Side chains at an antibody interface with a Kre9/Knh1-like domain

The surface this antibody covers is made mostly of beta strands, with loops at its edges, and it mixes nonpolar side chains with polar groups and exposed backbone. It belongs to a yeast cell wall synthesis Kre9/Knh1-like N-terminal domain-containing protein from Botryosphaeriaceae. Nothing here is measured: the structures and outcomes all come from computer prediction.

The target sequence: MLVTKNFLLATLSAGLAAVARADDGPTANAVRVPGLHDIVPVGSPYEIKWDLTPFQGGTVSLTLLKGPSTNAVPYLSIVNGTENDGSYMWTPPTSIPDSNGDTGYGIMLVIDQNGAYQYTTQFGISNSQ

The starting antibody Fv: VH: QVQLQESGPGLVAPSQSLSITCTVSGFSLAKSRINWVRQPPGKGLEWLGMIFSPGLISYNSALKSRLSISKDNSKSQVFLKMNSLHTDDTARYYCARMRGGGLGYWGQGTTLTVSS VL: DIVLTQSPASLSASVGETVTITCRASGNVDSDLAWYQQKQGKSPQLLVYYASNLADGVPSRFSGSGSGTQYSLKINSLQPEDFGSYYCQHSYIIPWTFGGGTKLEIK

In silico complex, binder last:
């Protein structure tokens, strides 16, 4: 009865819960930066980093998720298709709410060509405005 | 070839619920981001929401309390449900596939009329 | 929510003319801006994505430009098939929104 939403947490440490669906789960390239409890400031360039395996080439899409690990929802599109080269320079908009700590945000990476996905661990966003 | 096709009830009374099905072919629904968009007669386009490849969902802020989007990858179907219909919900309803930075493929749309 | 304001709401032009349609966002959309053409009775069709990239099959007389909060669609040397409605749409902060539309009519 509870298979209505496929919400999986990043596999990189953290000990976060995952909800499996009929698909294969989060099989895309691991997103290394931001890492668990990192704090990302708004308004300045920040390098998002991910592994180049298992899926090489093509493009990735990056989506900022907002909320706790058990109910993180899409908040904004960081990029809709960038080269799958392991790096993207992101200047977080100053409109993003402060997380009031080192959790409350995540990033979903999708390999555009095959739909495989992966999540970061939870991190914070600092906004003094 | 990529195809999306909407099907729905056509005519529904106010206060009732709507269920529209988008059936897709020529691509994998499991790997795709699908949007719902509506257009009242003679008016502009209104974004309703989208479902991401892993099943995460985003909704139009104004309609969020009345909308539900879901999918069944094995049937290649995406579902739009809307409760508590008003005559203002009369529109043509489209599903569309996200490709790169835009909605590159659209269904023909299906018309919903909300009338007593 | 980011509001997209298109100008003009309607426009009359002759075949062979050049027209420009603008889309102004109430907040930065970071070039995550698409343009669609819709002919009467038909589904919308993607023309431009990422502010300036032409979708496959779109004639080079169409061009998009802009950044931040201000975007434009330019149509050089209008053809009979270009008359219809045009919409901008951002795909940045959620929820996504469309502009109010611009109806382009033959003079």
């Amino acid at each position: 009865m509870l298979v209505t939403k496929n919400f999986l947490l990043a596999t990189l440490s953290a000990g976060l819960a995952a909800v499996a669906r009929a698909d294969d789960g989060p099989t895309a390239n691991a997103v290394r930066v931001p890492g668990l409890h990192d704090i990302v400031p708004v308004g300045s360039p920040y390098e998002i980093k991910w592994d180049l395996t298992p899926f090489q080439g093509g493009t990735v899409s990056l989506t900022l998720l907002k909320g706790p690990s058990t109910n993180a929802v899409p908040y904004l599109s960081i990029v809709n298709g960038t080269e799958n080269d392991g790096s993207y320079m992101w200047t977080p908009p100053t409109s993003i709410p402060d997380s009031n700590g080192d959790t409350g945000y995540g990033i979903m990476l999708v390999i555009d060509q095959n739909g495989a996905y992966q999540y970061t661990t939870q991190f914070g966003i600092s906004n003094s405005q | 070839q990529v195809q999306l096709q909407e099907s729905g009830p056509g005519l529904v009374a106010p206060s009732q619920s709507l269920s529209i099905t988008c059936t897709v072919s020529g691509f994998s629904l499991a790997k795709s981001r699908i949007n719902w968009v509506r257009q009242p007669p003679g008016k502009g386009l209104e974004w309703l929401g989208m479902i991401f490849s892993p099943g995460l969902i985003s909704y139009n802020s104004a309609l969020k309390s009345r909308l539900s989007i879901s999918k069944d990858n094995s049937k290649s179907q995406v579902f739009l449900k809307m409760n508590s219909l008003h005559t203002d919900d009369t529109a043509r309803y489209y599903c569309a596939r996200m490709r790169g930075g835009g909605l590159g493929y659209w269904g023909q749309g299906t018309t919903l009329t909300v009338s007593s | 929510d980011i509001v997209l304001t298109q100008s003009p709401a309607s426009l009359s032009a002759s075949v062979g003319e050049t027209v420009t349609i603008t889309c102004r966002a109430s907040g930065n959309v970071d070039s995550d801006l698409a343009w669609y053409q819709q002919k009467q009775g038909k589904s919308p069709q993607l023309l431009v994505y990422y502010a300036s990239n032409l979708a496959d099959g779109v004639p080079s007389r169409f061009s998009g430009s802009g950044s931040g909060t201000q975007y434009s669609l330019k149509i050089n040397s209008l053809q009979p098939e270009d008359f219809g409605s045009y919409y901008c749409q951002h795909s940045y902060i959620i929820p996504w929104t469309f502009g109010g539309g611009t109806k382009l009519e033959i003079k």

Binder residues carry H: for the heavy chain or L: for the light chain, and residues without a prefix are the target's. Numbering is sequential along each chain.

Trial 1 assesses H:phenylalanine 52 to threonine in CDR-H2, and the binder is predicted to outperform the starting design. The ring lies against Thr63, Pro74 and Met108, whereas threonine only grazes Pro74, and the antibody shifts. H:Lys31 leaves Asn114 and Gly115, and H:Arg33 loses its hydrogen bond to Asn80. In exchange, H:Ser58 hydrogen-bonds to the Pro74 backbone, and L:Asp32 to Ser77 and Asn80. The smaller side chain probably permits a better overall seating. We keep it.

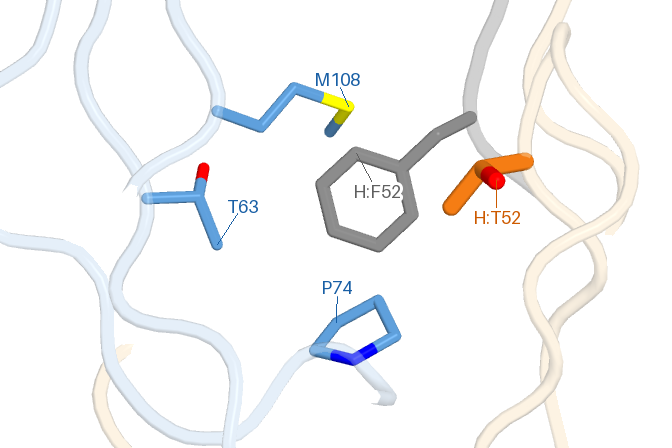
H:Phe52 to threonine near Thr63, Pro74 and Met108, with the old side chain gray, the new one orange and the target's residues blue. The close-ups each come from a single predicted structure, whose polar contacts are dashed; the text goes by what most predictions agree on, which may be fewer bonds.

Carrying H:glycine 55 to aspartate, the complex in trial 2 is predicted to be far less stable than the best design so far. This CDR-H2 glycine has no steady target contact and the variant has no reliable pose, so contacts cannot explain the result. The loop may need backbone angles that suit glycine, which stays.

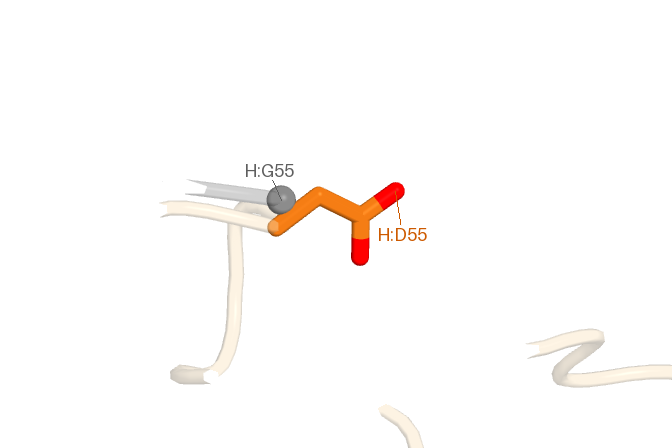
H:Gly55 to aspartate, with no target residue close enough to draw.

In trial 3, predicted binding with H:arginine 33 to tryptophan improves. Since the earlier shift, this CDR-H1 arginine has had no steady partner. Tryptophan rests on Met108, and H:Lys31 regains contact with Gly115. A broad aromatic ring is a natural match for methionine's flexible, nonpolar side chain, which likely explains the gain. The change is carried forward.

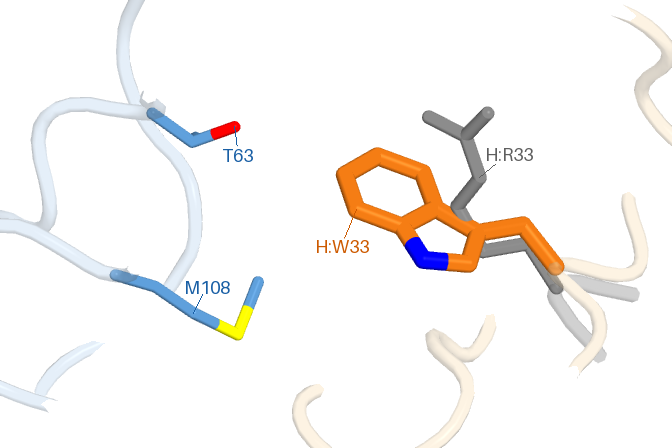
H:Arg33 to tryptophan beside Thr63 and Met108.

Also in CDR-H1, trial 4 changes H:lysine 31 to arginine, which strengthens modelled binding. Lysine lies against Asn114 and Gly115. Arginine hydrogen-bonds to the backbones of Asp23 and Asn114 and touches Asp23, Gly115 and Ala116, while H:Ser53 gains contact with Tyr117. The charge is unchanged, so the benefit probably comes from the guanidinium group, which can donate hydrogen bonds to several carbonyls at once. Arginine is kept.

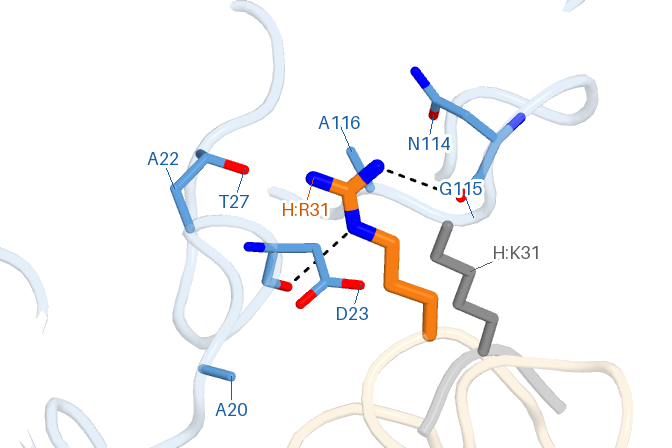
H:Lys31 to arginine among target residues including Asp23, Asn114, Gly115 and Ala116.

Trial 5 assesses the neighbouring H:alanine 30 to histidine, and the binder is predicted to perform like the best design so far. Alanine only brushes Asp23, Asp24 and Tyr117, while histidine settles against Arg21 and Asp23. Extra contact along this polar edge seems to be worth little, and alanine remains.

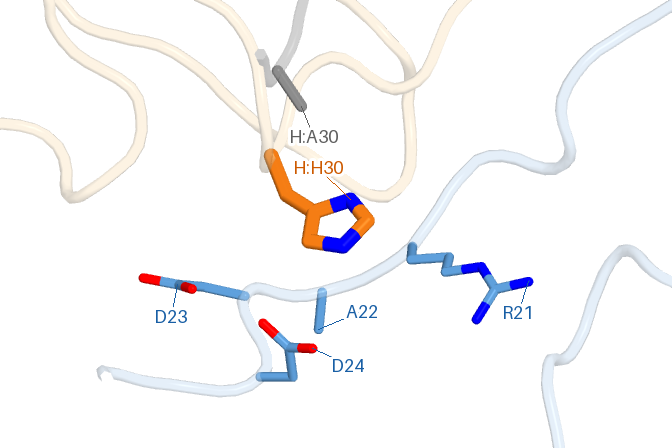
H:Ala30 to histidine near Arg21, Ala22, Asp23 and Asp24.

With H:serine 53 to arginine in CDR-H2, the modelled complex in trial 6 appears less stable. Serine sits against Tyr117. Arginine retains that contact, touches Gly115 and hydrogen-bonds to the backbones of Asn114 and Gly115, but the antibody moves. Although H:Ala30 picks up Ala22, H:Arg31 loses Gly115 and Ala116, and H:Pro54 loses Tyr119. The new bonds apparently come at the neighbours' expense, so we retain serine.

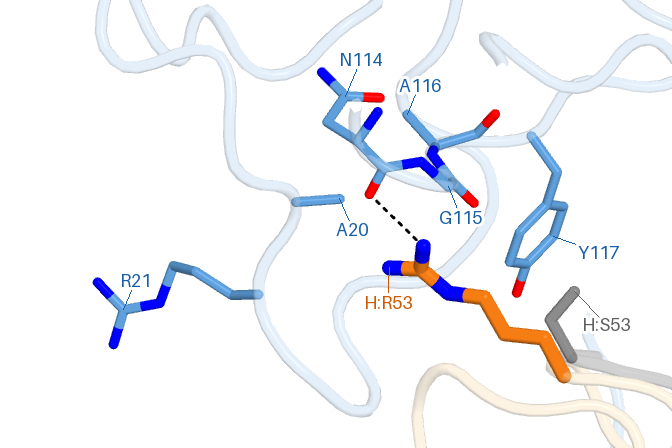
H:Ser53 to arginine near Asn114, Gly115, Ala116 and Tyr117.

In trial 7, expected binding with L:tyrosine 92 to serine worsens sharply. This CDR-L3 tyrosine lies against Leu76 and forms a backbone-to-backbone hydrogen bond with Ser77. The variant cannot be placed with confidence. Serine has the same backbone groups, so the ring may be needed to cover Leu76 or hold the loop in position. Tyrosine stays.

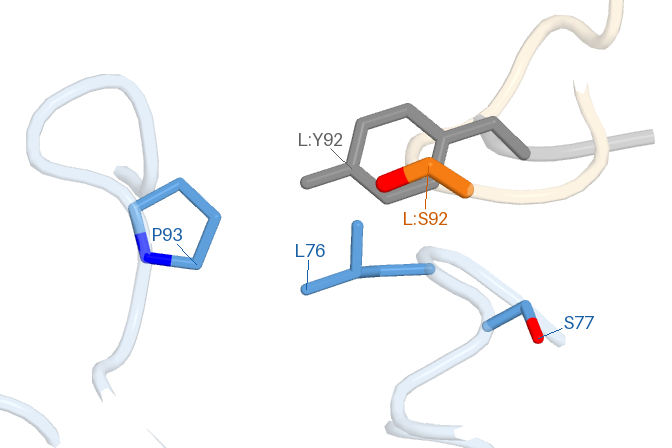
L:Tyr92 to serine beside Leu76, Ser77 and Pro93.

Next along CDR-L3, trial 8 changes L:isoleucine 93 to arginine, which weakens predicted binding. Isoleucine touches both Tyr75 and Leu76, and arginine only Leu76. A long, flexible side chain seems to fit this pair less well than a compact, branched one, and the change is dropped.

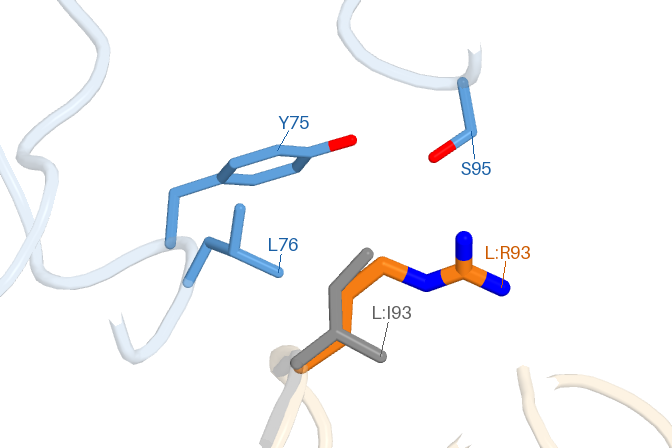
L:Ile93 to arginine near Tyr75, Leu76 and Ser95.

Trial 9 assesses H:proline 54 to tyrosine, and the binder is predicted to fall far below the best design so far. Proline nestles against Met108, Tyr117 and Tyr119, while the tyrosine variant finds no dependable pose. The larger ring may crowd this patch, and removing proline may also loosen CDR-H2. We keep proline.

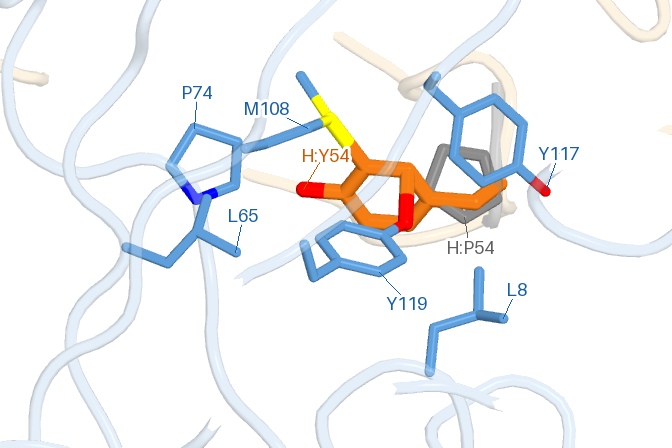
H:Pro54 to tyrosine among target residues including Met108, Tyr117 and Tyr119.

Carrying H:threonine 52 to leucine, the complex in trial 10 is computed to be less stable. Threonine by now touches Met108, and leucine touches both Met108 and Pro74. H:Arg31 gains a salt bridge with Asp24 and L:Ile94 gains contact with Pro74, but H:Ser58 loses its bond to the Pro74 backbone. That bond is also absent with phenylalanine here, suggesting that bulk at this position keeps H:Ser58 from its partner. Threonine stays.

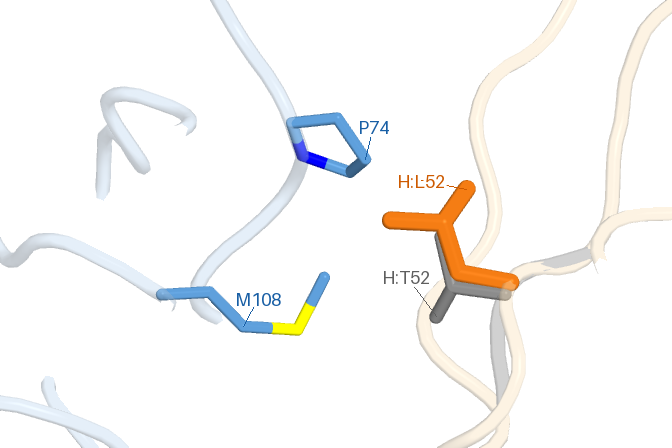
H:Thr52 to leucine beside Pro74 and Met108.

In trial 11, modelled binding with H:leucine 56 to threonine worsens. This CDR-H2 leucine covers Leu65 and Pro74, whereas threonine touches Val73 instead. H:Arg31 forms a salt bridge with Asp24 and H:Thr52 meets Pro74, yet these gains do not compensate. The shorter, more polar residue probably covers the hydrophobic patch poorly, and leucine remains.

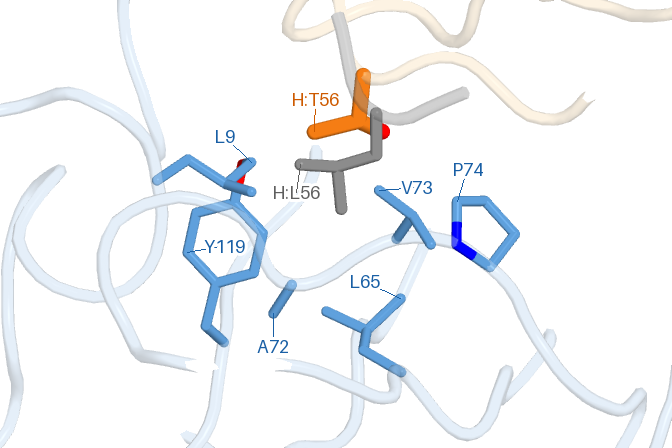
H:Leu56 to threonine near Leu65, Val73, Pro74 and Tyr119.

Back in CDR-L3, trial 12 changes L:isoleucine 93 to methionine, which weakens predicted binding. Like arginine, methionine holds on to Leu76 but loses Tyr75. Since methionine is uncharged and nonpolar, the shared problem is more likely shape than charge. We retain the beta-branched isoleucine.

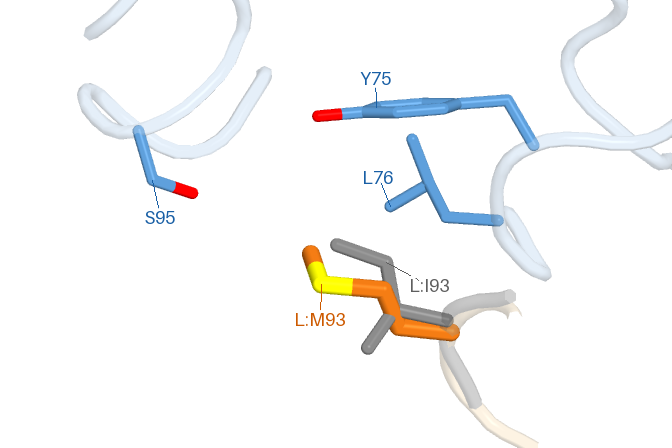
L:Ile93 to methionine near Tyr75, Leu76 and Ser95.

Trial 13 assesses H:serine 53 to aspartate, and the binder is predicted to do far worse than the best design so far. The contact with Tyr117 disappears, and aspartate merely skims Val110 and Gly115. A carboxylate may be costly to shield from water here. Together with the arginine result, this suggests a site for a small, uncharged residue, and serine stays.

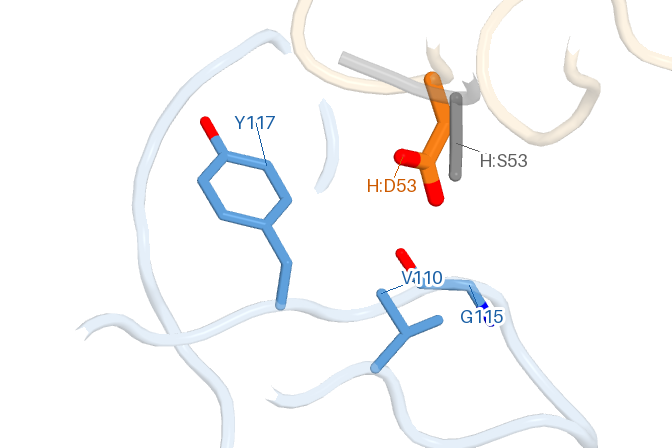
H:Ser53 to aspartate near Val110, Gly115 and Tyr117.

With H:glycine 100 to leucine in CDR-H3, the modelled complex in trial 14 appears more stable. Glycine makes no steady contact, while leucine reaches Asn80 and Asp112. Both are polar, but a nonpolar side chain can still lie against their carbon atoms, and leucine probably fills unused space. We keep it.

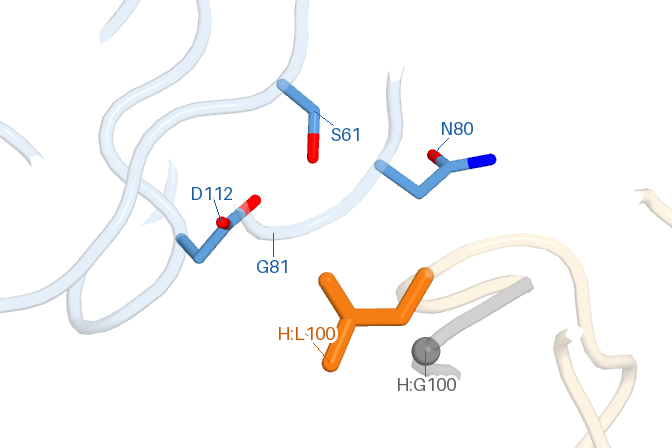
H:Gly100 to leucine near Ser61, Asn80, Gly81 and Asp112.

In trial 15, predicted binding with H:serine 58 to phenylalanine worsens greatly. This CDR-H2 serine hydrogen-bonds to the Pro74 backbone, and the variant yields no trustworthy pose. Phenylalanine has no hydroxyl to offer and may be too bulky so close to the strand. Serine remains.

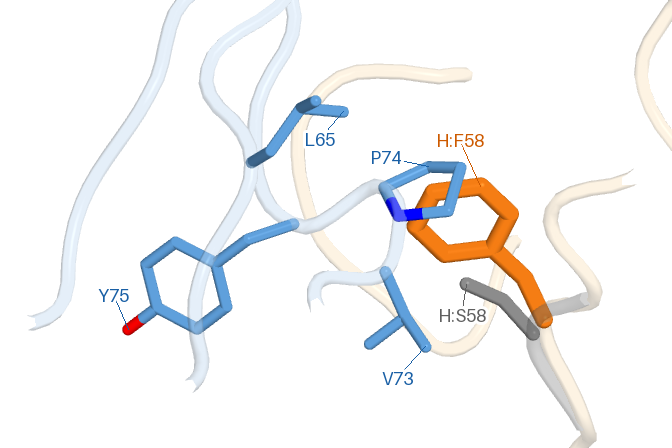
H:Ser58 to phenylalanine, laid onto the earlier design's pose, near Leu65, Val73, Pro74 and Tyr75.

The best design overall combines H:lysine 31 to arginine, H:arginine 33 to tryptophan, H:phenylalanine 52 to threonine and H:glycine 100 to leucine. It is predicted to bind far better than the start, with a confidently modelled interface.

Its sequence: VH: QVQLQESGPGLVAPSQSLSITCTVSGFSLARSWINWVRQPPGKGLEWLGMITSPGLISYNSALKSRLSISKDNSKSQVFLKMNSLHTDDTARYYCARMRLGGLGYWGQGTTLTVSS VL: DIVLTQSPASLSASVGETVTITCRASGNVDSDLAWYQQKQGKSPQLLVYYASNLADGVPSRFSGSGSGTQYSLKINSLQPEDFGSYYCQHSYIIPWTFGGGTKLEIK

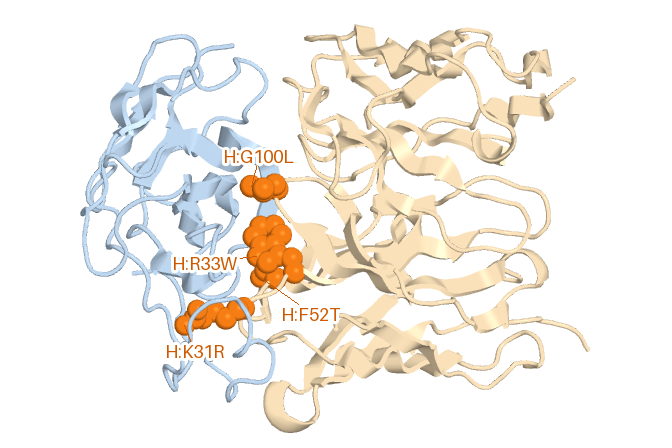
The whole final complex, with the target pale blue, the binder pale orange and the side chains that differ from the start as orange spheres.

For this target, the predictions favor nonpolar cover over the strands: H:Trp33 on Thr63 and Met108, compact H:Pro54 against Met108, Tyr117 and Tyr119, and H:Leu56 on Leu65 and Pro74. They favor small, uncharged residues at H:52, H:53 and H:58, the last hydrogen-bonding to the Pro74 backbone, and glycine at H:55. Along Tyr75 to Ser77, they favor aromatic L:Tyr92 and branched L:Ile93, flanking contacts being secured by backbone bonds from L:Tyr92 and L:Ile94. Around the edges, H:Arg31 bonds to the Asn114 backbone, L:Asp32 bonds to Ser77 and Asn80, and H:Leu100 lies against Asn80 and Asp112.

The predictions argue against bulk at H:52, H:54 or H:58, charge at H:53, small polar replacements at H:56 or L:92, and long, flexible side chains at L:93. They also caution against judging a change by its new contacts alone, without checking what its neighbours lose.